The target was a DUF7684 domain-containing protein from Pseudomonadota.

Target sequence: MSDVPVYLHLPGGSTPPDLGGPSPFRAVVMVEQIVPLEWQMAVSDWLVRSGCLSMMAWGRDCGYWDDSVDLASLRILGYGEIPDDQLVMTSWHEHESLSDVFSFSKRHAFHSEVELQRTLLVHIADRSQEPYMLRTYAEA

Starting minibinder sequence: MSVSEWRRELRKLAREAAENIDSADEAAQFWRRLKRLDQEFLAELADEASIEEIREYREEAREDYEELFDKFRRRLRERQ

Predicted starting complex, target first:
């Protein structure tokens, strides 16, 4: 199964774009900067509110990014029982190559209740690397 | 649930996953159970624990999580 991902360069501190309303997607969050916690939490809120149902964190502090998205889902969707079709699946990939996490996204990051046909590559970095990221994703 | 209960349930889930995953559907079900377990634990902490304390609990369990998740990933990849 293949999809054409959307690459988003999101430098630390910047405002995430409006994705045009909530619709289901998966996200690979590639962290190459240390960022303020409040901004990290705001981006996590943005992912959940935008319809992210599967998030794979890679890079610096990726376990903390997994934590912040989990906490965002509880805040936004409720601390009670979250329905299966709204459950946000998260993982962190600390000891994997970028190619490995992209392969996981393409082949294994599905949602049992909701078909995820869209993939967002969120690159938290000083510089954009869109050609490299898209090529690496395609070849994974 | 308490930290010790959470750790016990996580290890139980890891043993069940290692023994029972034969398909992508089963892997997805175990992954959902892991997220449910995580959310129950975090919900207990969200009003009482600082973010630093949550990080510490996750760090203490990091190896267990990494090994469990490696098993999920390996079992899924073997079926592909």
């Amino acid at each position: 199964m293949s999809d054409v991902p959307v690459y988003l360069h999101l430098p630390g501190g910047s405002t995430p774009p409006d994705l045009g309303g909530p619709s289901p997607f998966r996200a690979v969050v590639m962290v190459e900067q240390i960022v303020p916690l409040e901004w990290q939490m705001a981006v996590s809120d943005w992912l959940v509110r935008s319809g992210c149902l599967s998030m794979m964190a890679w890079g610096r502090d990726c376990g903390y990014w997994d934590d912040s998205v989990d906490l965002a889902s509880l805040r936004i969707l409720g601390y009670g029982e979250i329905p299966d079709d709204q459950l946000v699946m998260t993982s962190w990939h600390e000891h994997e190559s970028l190619s490995d996490v992209f392969s996981f996204s393409k082949r294994h990051a599905f949602h049992s209740e909701v078909e995820l046909q869209r993939t967002l590559l969120v690159h938290i970095a000083d510089r954009s690397q869109e050609p490299y990221m898209l090529r690496t994703y395609a070849e994974a | 649930m308490s930290v010790s209960e959470w750790r016990r349930e996580l290890r139980k889930l890891a043993r069940e996953a290692a023994e029972n995953i034969d398909s992508a559907d089963e892997a997805a079900q175990f992954w959902r159970r892991l997220k449910r377990l995580d959310q129950e634990f975090l919900a207990e902490l969200a009003d009482e624990a600082s973010i630093e304390e949550i990080r510490e609990y996750r760090e203490e369990a990091r190896e267990d999580y990494e090994e469990l998740f490696d098993k999920f990933r390996r079992r899924l990849r073997e079926r592909q």

All structures and effects on binding were computed with a model rather than measured.

The first mutant changed K to I at position 35, in helix 2 of the binder. The lysine had formed a salt bridge with target D70, lain against M89 and T90, and hydrogen-bonded to T90. Predicted binding was much stronger, and this mutant became the parent for subsequent substitutions. I35 rested against target L87 and M89, suggesting that this nonpolar patch suited a branched hydrocarbon better than a charged side chain. New salt bridges, from binder R32 to target E113 and from binder R55 to target D67, may also have contributed.

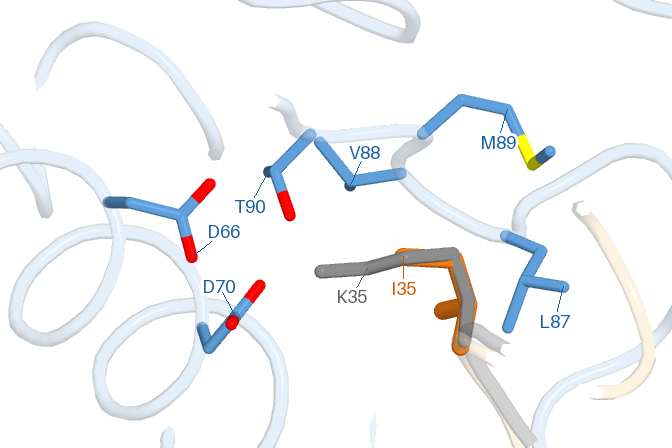
K to I at position 35, with the old side chain in gray, the new one in orange and target residues, including D70, L87, M89 and T90, in blue. In every panel, a dashed line is a polar contact in that particular model; the text counts only contacts that most of the models share.

In helix 3, E to Q at position 52 neutralized a residue that only grazed target Y64. The mutant greatly underperformed the parent in silico and was set aside. It could not be placed reliably on the target, and the glutamate's marginal contact did not explain so large an effect.

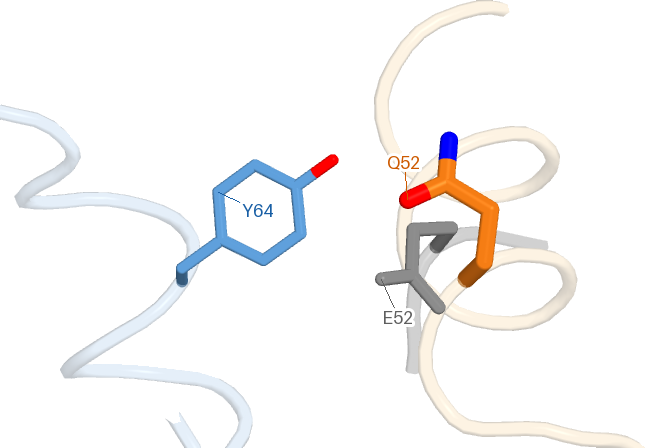
E to Q at position 52 beside target Y64, overlaid on the parent's pose.

I to L at position 51 altered a helix 3 side chain lying among target L37, Y64, D67, S68 and L71. Predicted binding was weaker, so isoleucine stayed. Leucine preserved the contacts with L37, Y64 and D67 but not those with S68 and L71. Because the two side chains are hydrophobic isomers, the difference probably lay in their shape.

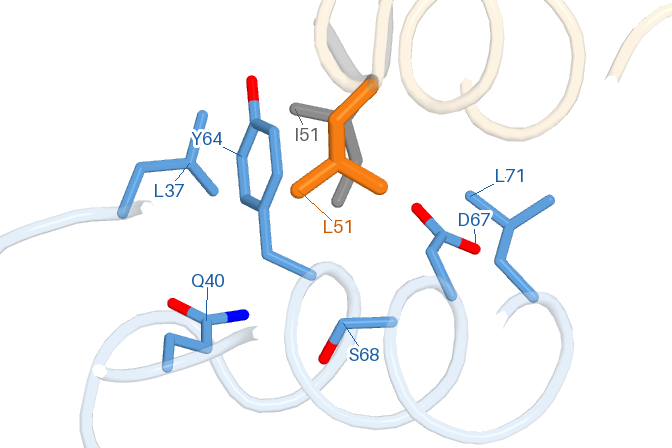
I to L at position 51 among target L37, Y64, D67, S68 and L71.

The next mutant paired I to L at position 51, beside target L37 and Y64, with Q to D at position 29, a helix 2 site without persistent target contact. The result was a large predicted loss, and no dependable binding arrangement emerged. Since leucine alone had cost less, the aspartate probably added to the penalty, perhaps by bringing negative charge toward an acidic target surface.

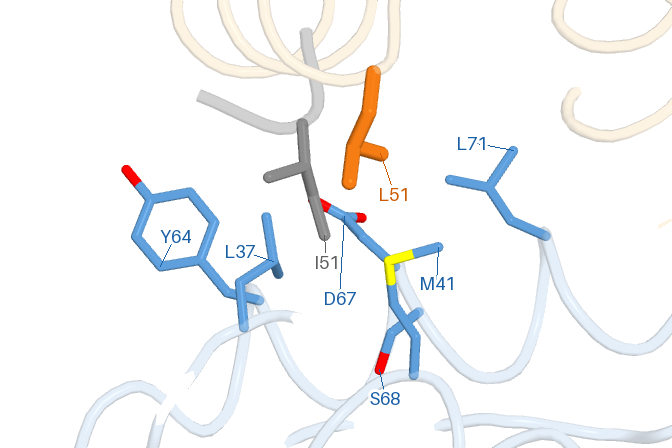
I to L at position 51 with target L37, M41, Y64, D67 and L71.

E to S at position 52, E to Y at position 59 and R to K at position 79 were made together. In the parent, E52 brushed target Y64, E59 sat near the like charge of target E94, and the loop residue R79 had no lasting partner on the target. Predicted binding was far weaker, the binder's placement was uncertain, and the parent was retained. Any relief of repulsion at position 59 was apparently outweighed. This mutant shared the removal of E52 with an earlier large loss, although the cause was not isolated here.

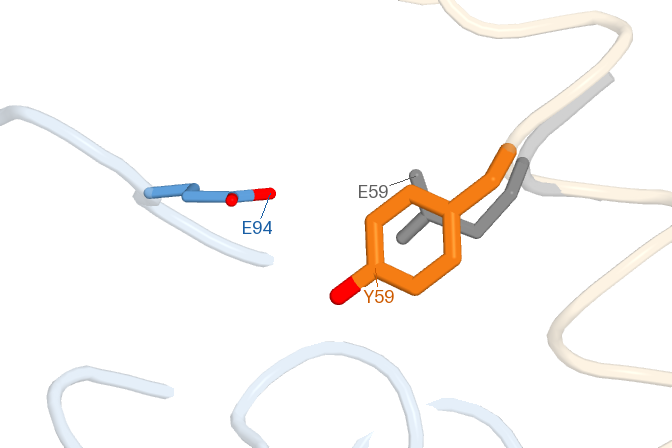
E to Y at position 59 near target E94.

Toward the end of helix 3, a mutant combined F to Y at position 69, L to I at position 76 and R to N at position 77. Binder F69 had touched target S91, L76 had lain against target H108 and F110, and R77 had made no consistent contact. The mutant outperformed the parent in silico, and all three substitutions were carried forward. Y69 kept the S91 contact and added a hydrogen bond to the backbone of target W92, while I76 kept the leucine's partners and N77 skimmed target H108. Adding a hydroxyl without giving up the aromatic ring was a plausible source of the gain, but none of the three was tested alone.

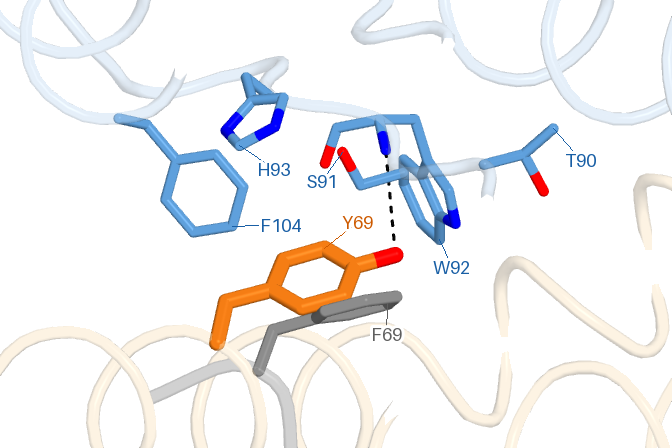
F to Y at position 69 alongside target S91, W92, H93 and F104.

A to Q at position 24 and Q to L at position 39 changed two helix 2 residues that contacted target F110 and L74, respectively. A large predicted loss followed, with no well-defined complex, and the pair was dropped. Glutamine may have been too bulky for the alanine's place against F110, though the two effects could not be separated.

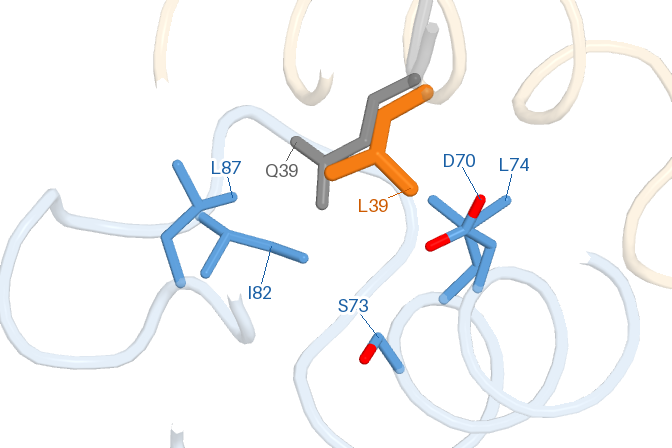
Q to L at position 39 near target D70, L74, I82 and L87.

Another mutant carried R to W at position 36, R to Q at position 62 and I to N at position 76. From helix 2, R36 had made a salt bridge with target D84, a hydrogen bond to the I82 backbone and a contact with L87. In helix 3, R62 had lightly touched target W92, E94 and H95, and I76 had rested on target H108 and F110. The combination underperformed badly in silico and yielded no reliable placement. Removing a charge pair and making a hydrophobic contact polar could each have been costly.

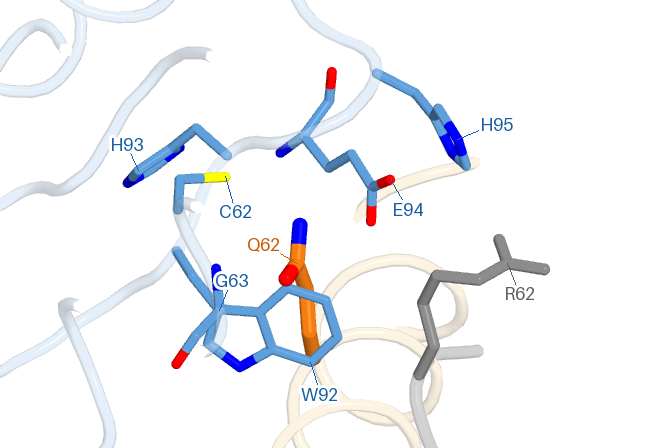
R to Q at position 62 near target W92, E94 and H95, overlaid on the parent's pose.

R to E at position 36 was then combined with R to A at position 55. Binder R36 had paired with target D84, while R55, in helix 3, had paired with target D67 and lain along G63, Y64 and W92. Predicted binding was much weaker than the parent's, and the bound geometry was unresolved. A likely reason was the removal of positive charge opposite both aspartates, compounded by an acid facing D84.

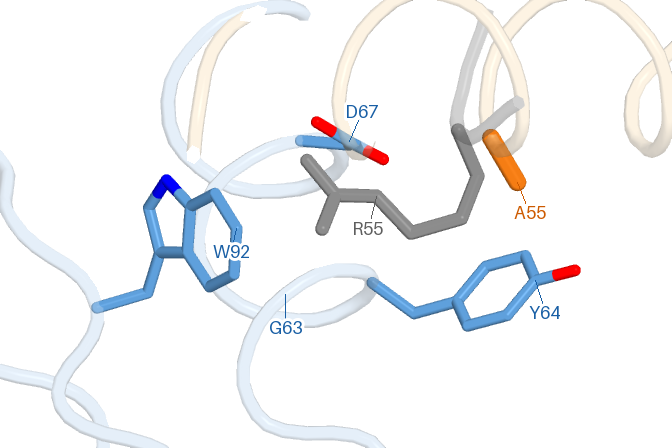
R to A at position 55 with target G63, Y64, D67 and W92, overlaid on the parent's pose.

W to R at position 31 replaced a helix 2 residue that contacted target M89, F104 and A109 and hydrogen-bonded to the T90 backbone. The predicted loss was large, and the parent was kept. No trustworthy complex was obtained, but in this sequence context arginine seemed unable to stand in for the broad nonpolar face of the indole ring.

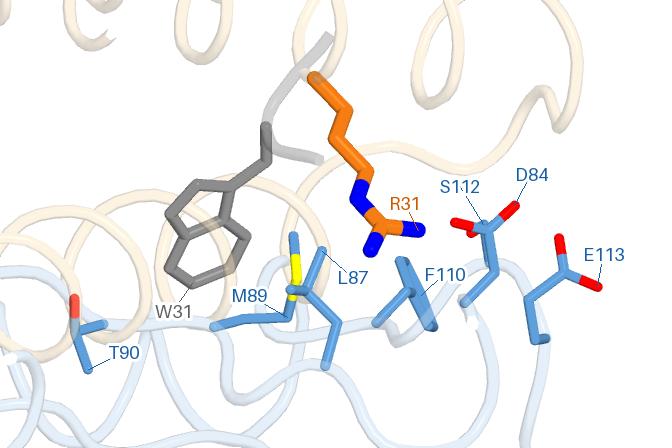
W to R at position 31 near target L87, M89, T90 and F110, overlaid on the parent's pose.

A to V at position 24, R to V at position 36 and E to M at position 52 came next. Binder A24 had met target F110, R36 had engaged target I82, D84 and L87, and E52 had just reached target Y64. This mutant fell far short of the parent in silico and had no settled placement. Valine could not supply the arginine's polar bonds, which offered one explanation, but all three positions had featured in earlier large losses.

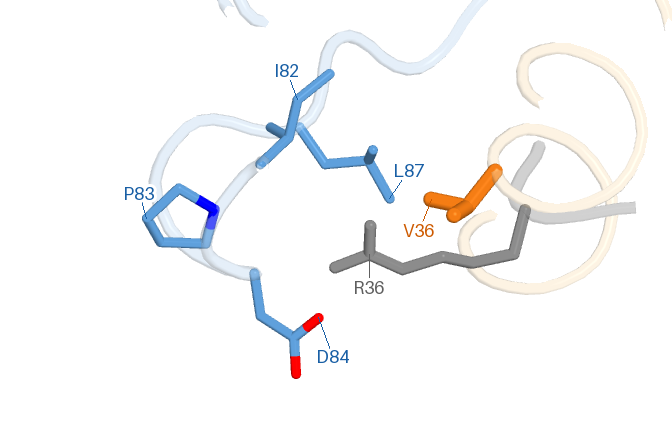
R to V at position 36 beside target I82, D84 and L87, overlaid on the parent's pose.

Along helix 3, R to K at position 55 was joined by Y to L at position 65 and R to M at position 73. Binder R55 and Y65 had both leaned on target W92, with R55 also pairing with target D67. Binder R73 had formed a salt bridge with target E96, hydrogen-bonded to H93 and touched F104 and H108. Predicted binding weakened sharply, leaving the binder's position uncertain. Loss of the E96 charge pair or of aromatic packing on W92 may have been responsible, and lysine may have been an imperfect replacement for arginine.

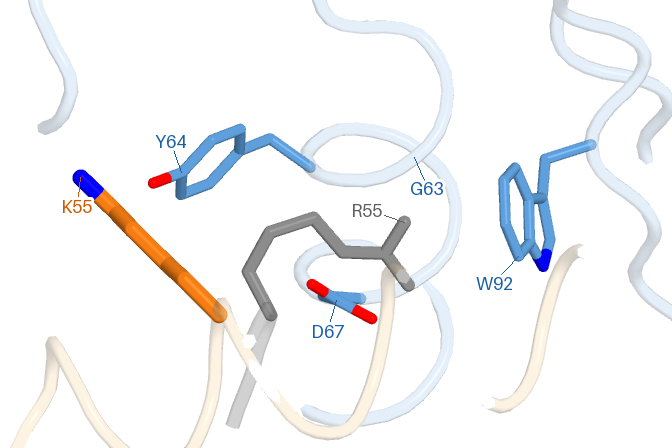
R to K at position 55 with target G63, Y64, D67 and W92, overlaid on the parent's pose.

The same parent received A to S at position 24, R to K at position 55 and R to M at position 62. Its A24 had contacted target F110, R55 had bridged to target D67, and R62 had skirted target W92, E94 and H95. The outcome was a large predicted loss, and the binder was modelled in a different orientation. S24 now lay against target D61, G63 and Y64 and hydrogen-bonded to E94, K55 met target Y79, and M62 met target L71, L74 and R75. These contacts reflected movement of the whole binder, suggesting that the substitutions had undermined the original arrangement.

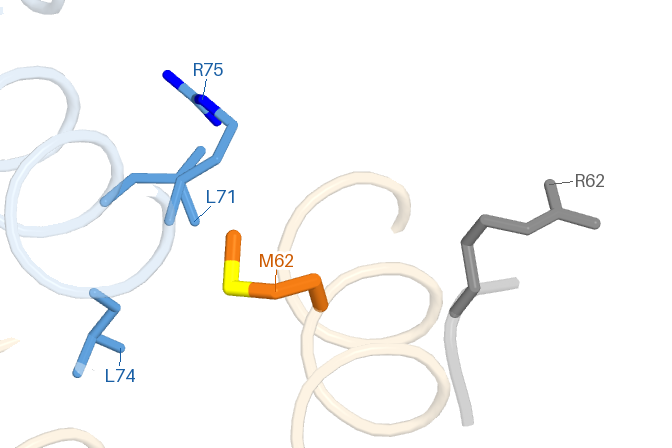
R to M at position 62 near target L71, L74 and R75, with the parent overlaid on the mutant's pose.

A to L at position 43, R to L at position 62 and Y to N at position 65 were also tested as a set. Binder A43, in helix 2, had made glancing contact with target L74 and Y79, as R62 had with target W92, E94 and H95, whereas Y65 had sat against W92. The mutant heavily underperformed the parent in silico and gave no dependable structure for the complex. Removing the ring beside W92 was one possible cause, and crowding at position 43 another.

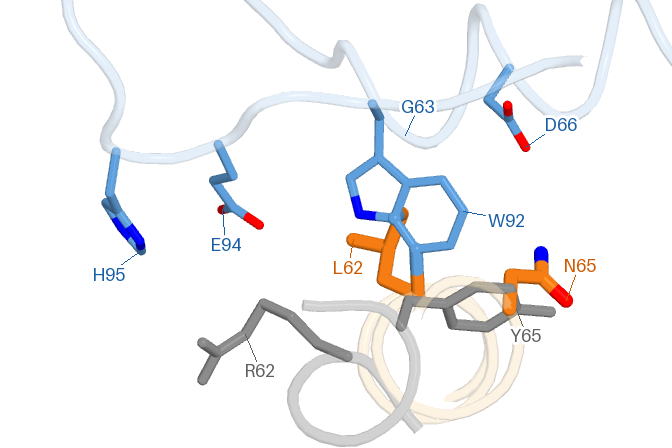
R to L at position 62 and Y to N at position 65 near target D66, W92, E94 and H95.

W to R at position 31 was next paired with Q to L at position 39. The tryptophan had engaged target M89, T90, F104 and A109, and the glutamine had touched target L74. Predicted binding was stronger, and the mutant became the parent. R31 kept contact with target M89 and F104 and hydrogen-bonded to S91, while L39 lay against target D70 and L74. Elsewhere, binder R36 gained a salt bridge with target E81, R55 gained a hydrogen bond to the backbone of target G63, and I51 lost contact with target D67.

Because R31 alone had caused a large predicted loss in the same parent, its effect evidently depended on position 39. Hydrophobic packing of leucine on L74 may have steadied helix 2 enough for arginine to use both its aliphatic stem and its polar tip. L39 was never tested alone, so whether R31 helped or was merely tolerated remained open.

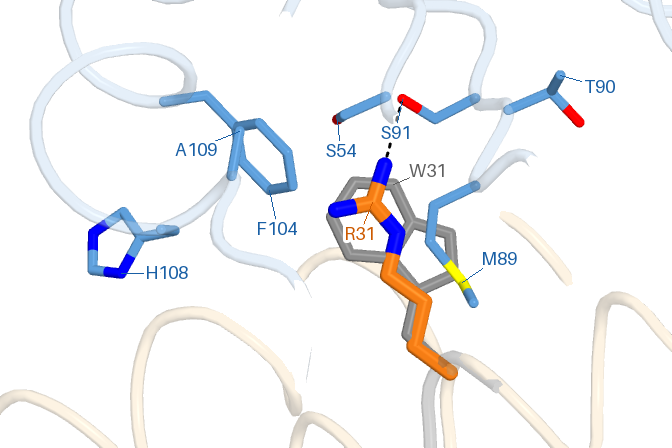
W to R at position 31 among target M89, T90, S91, F104 and A109.

In this background, I to L at position 51 replaced an isoleucine that touched target L37 and Y64. The substitution brought a predicted loss and was not kept. Leucine retained L37 but exchanged Y64 for L71. It had thus underperformed in two parents with different changes in contact, which pointed to a preference for isoleucine's β-branched shape more than to any single partner.

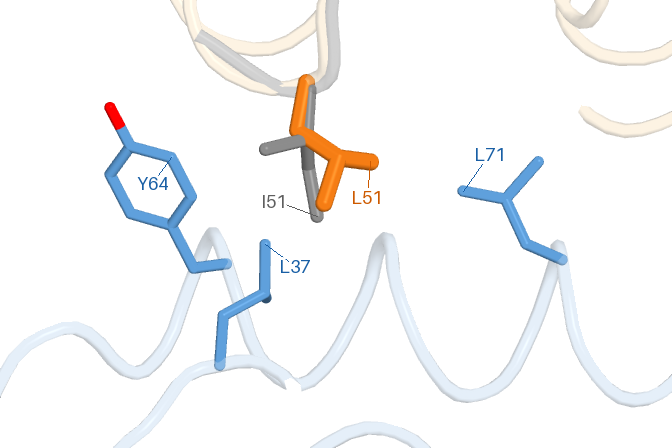
I to L at position 51 with target L37, Y64 and L71.

The best design overall therefore carried W to R at position 31, K to I at position 35, Q to L at position 39, F to Y at position 69, L to I at position 76 and R to N at position 77. Its predicted binding was much stronger than that of the starting design, and its interface was modelled with confidence.

Final sequence: MSVSEWRRELRKLAREAAENIDSADEAAQFRRRLIRLDLEFLAELADEASIEEIREYREEAREDYEELYDKFRRRINERQ

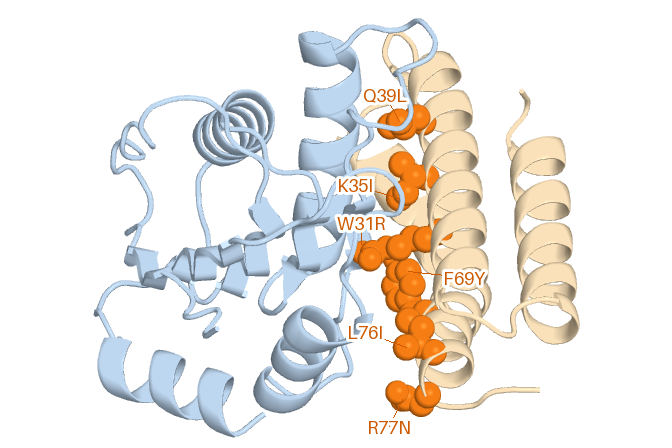
The whole final complex, with the target in pale blue, the binder in pale orange and side chains that differ from the start as orange spheres.

Taken together, the predictions favored a binder that met this target's nonpolar patches with well-fitted hydrophobic side chains and its acidic residues with arginines. The clearest evidence supported isoleucine at position 35, against target L87 and M89, and at position 51, against target L37 and Y64. Leucine at 39 on target L74, tyrosine at 69 bonded to the target W92 backbone, and isoleucine at 76 on target H108 and F110 were favored within combinations. Position 31, facing target M89 and F104, accepted tryptophan, or arginine when accompanied by L39. A small residue at 24 beside target F110 and an aromatic one at 65 beside target W92 were retained throughout.

Around these contacts, the binder's arginines formed modelled salt bridges to the target: R32 with D84 and E113, R36 with E81 and D84, R55 with D67, R58 with D66, D67 and D70, R62 with E94, and R73 with E96. The predictions argued against replacing binder A24, R36, R55, R62, Y65 or R73, although these were changed only in combinations, and R32 and R58 were never varied. They also disfavored lysine at 35, leucine at 51, arginine at 31 without L39, and replacement of E52, whose importance the contacts did not explain.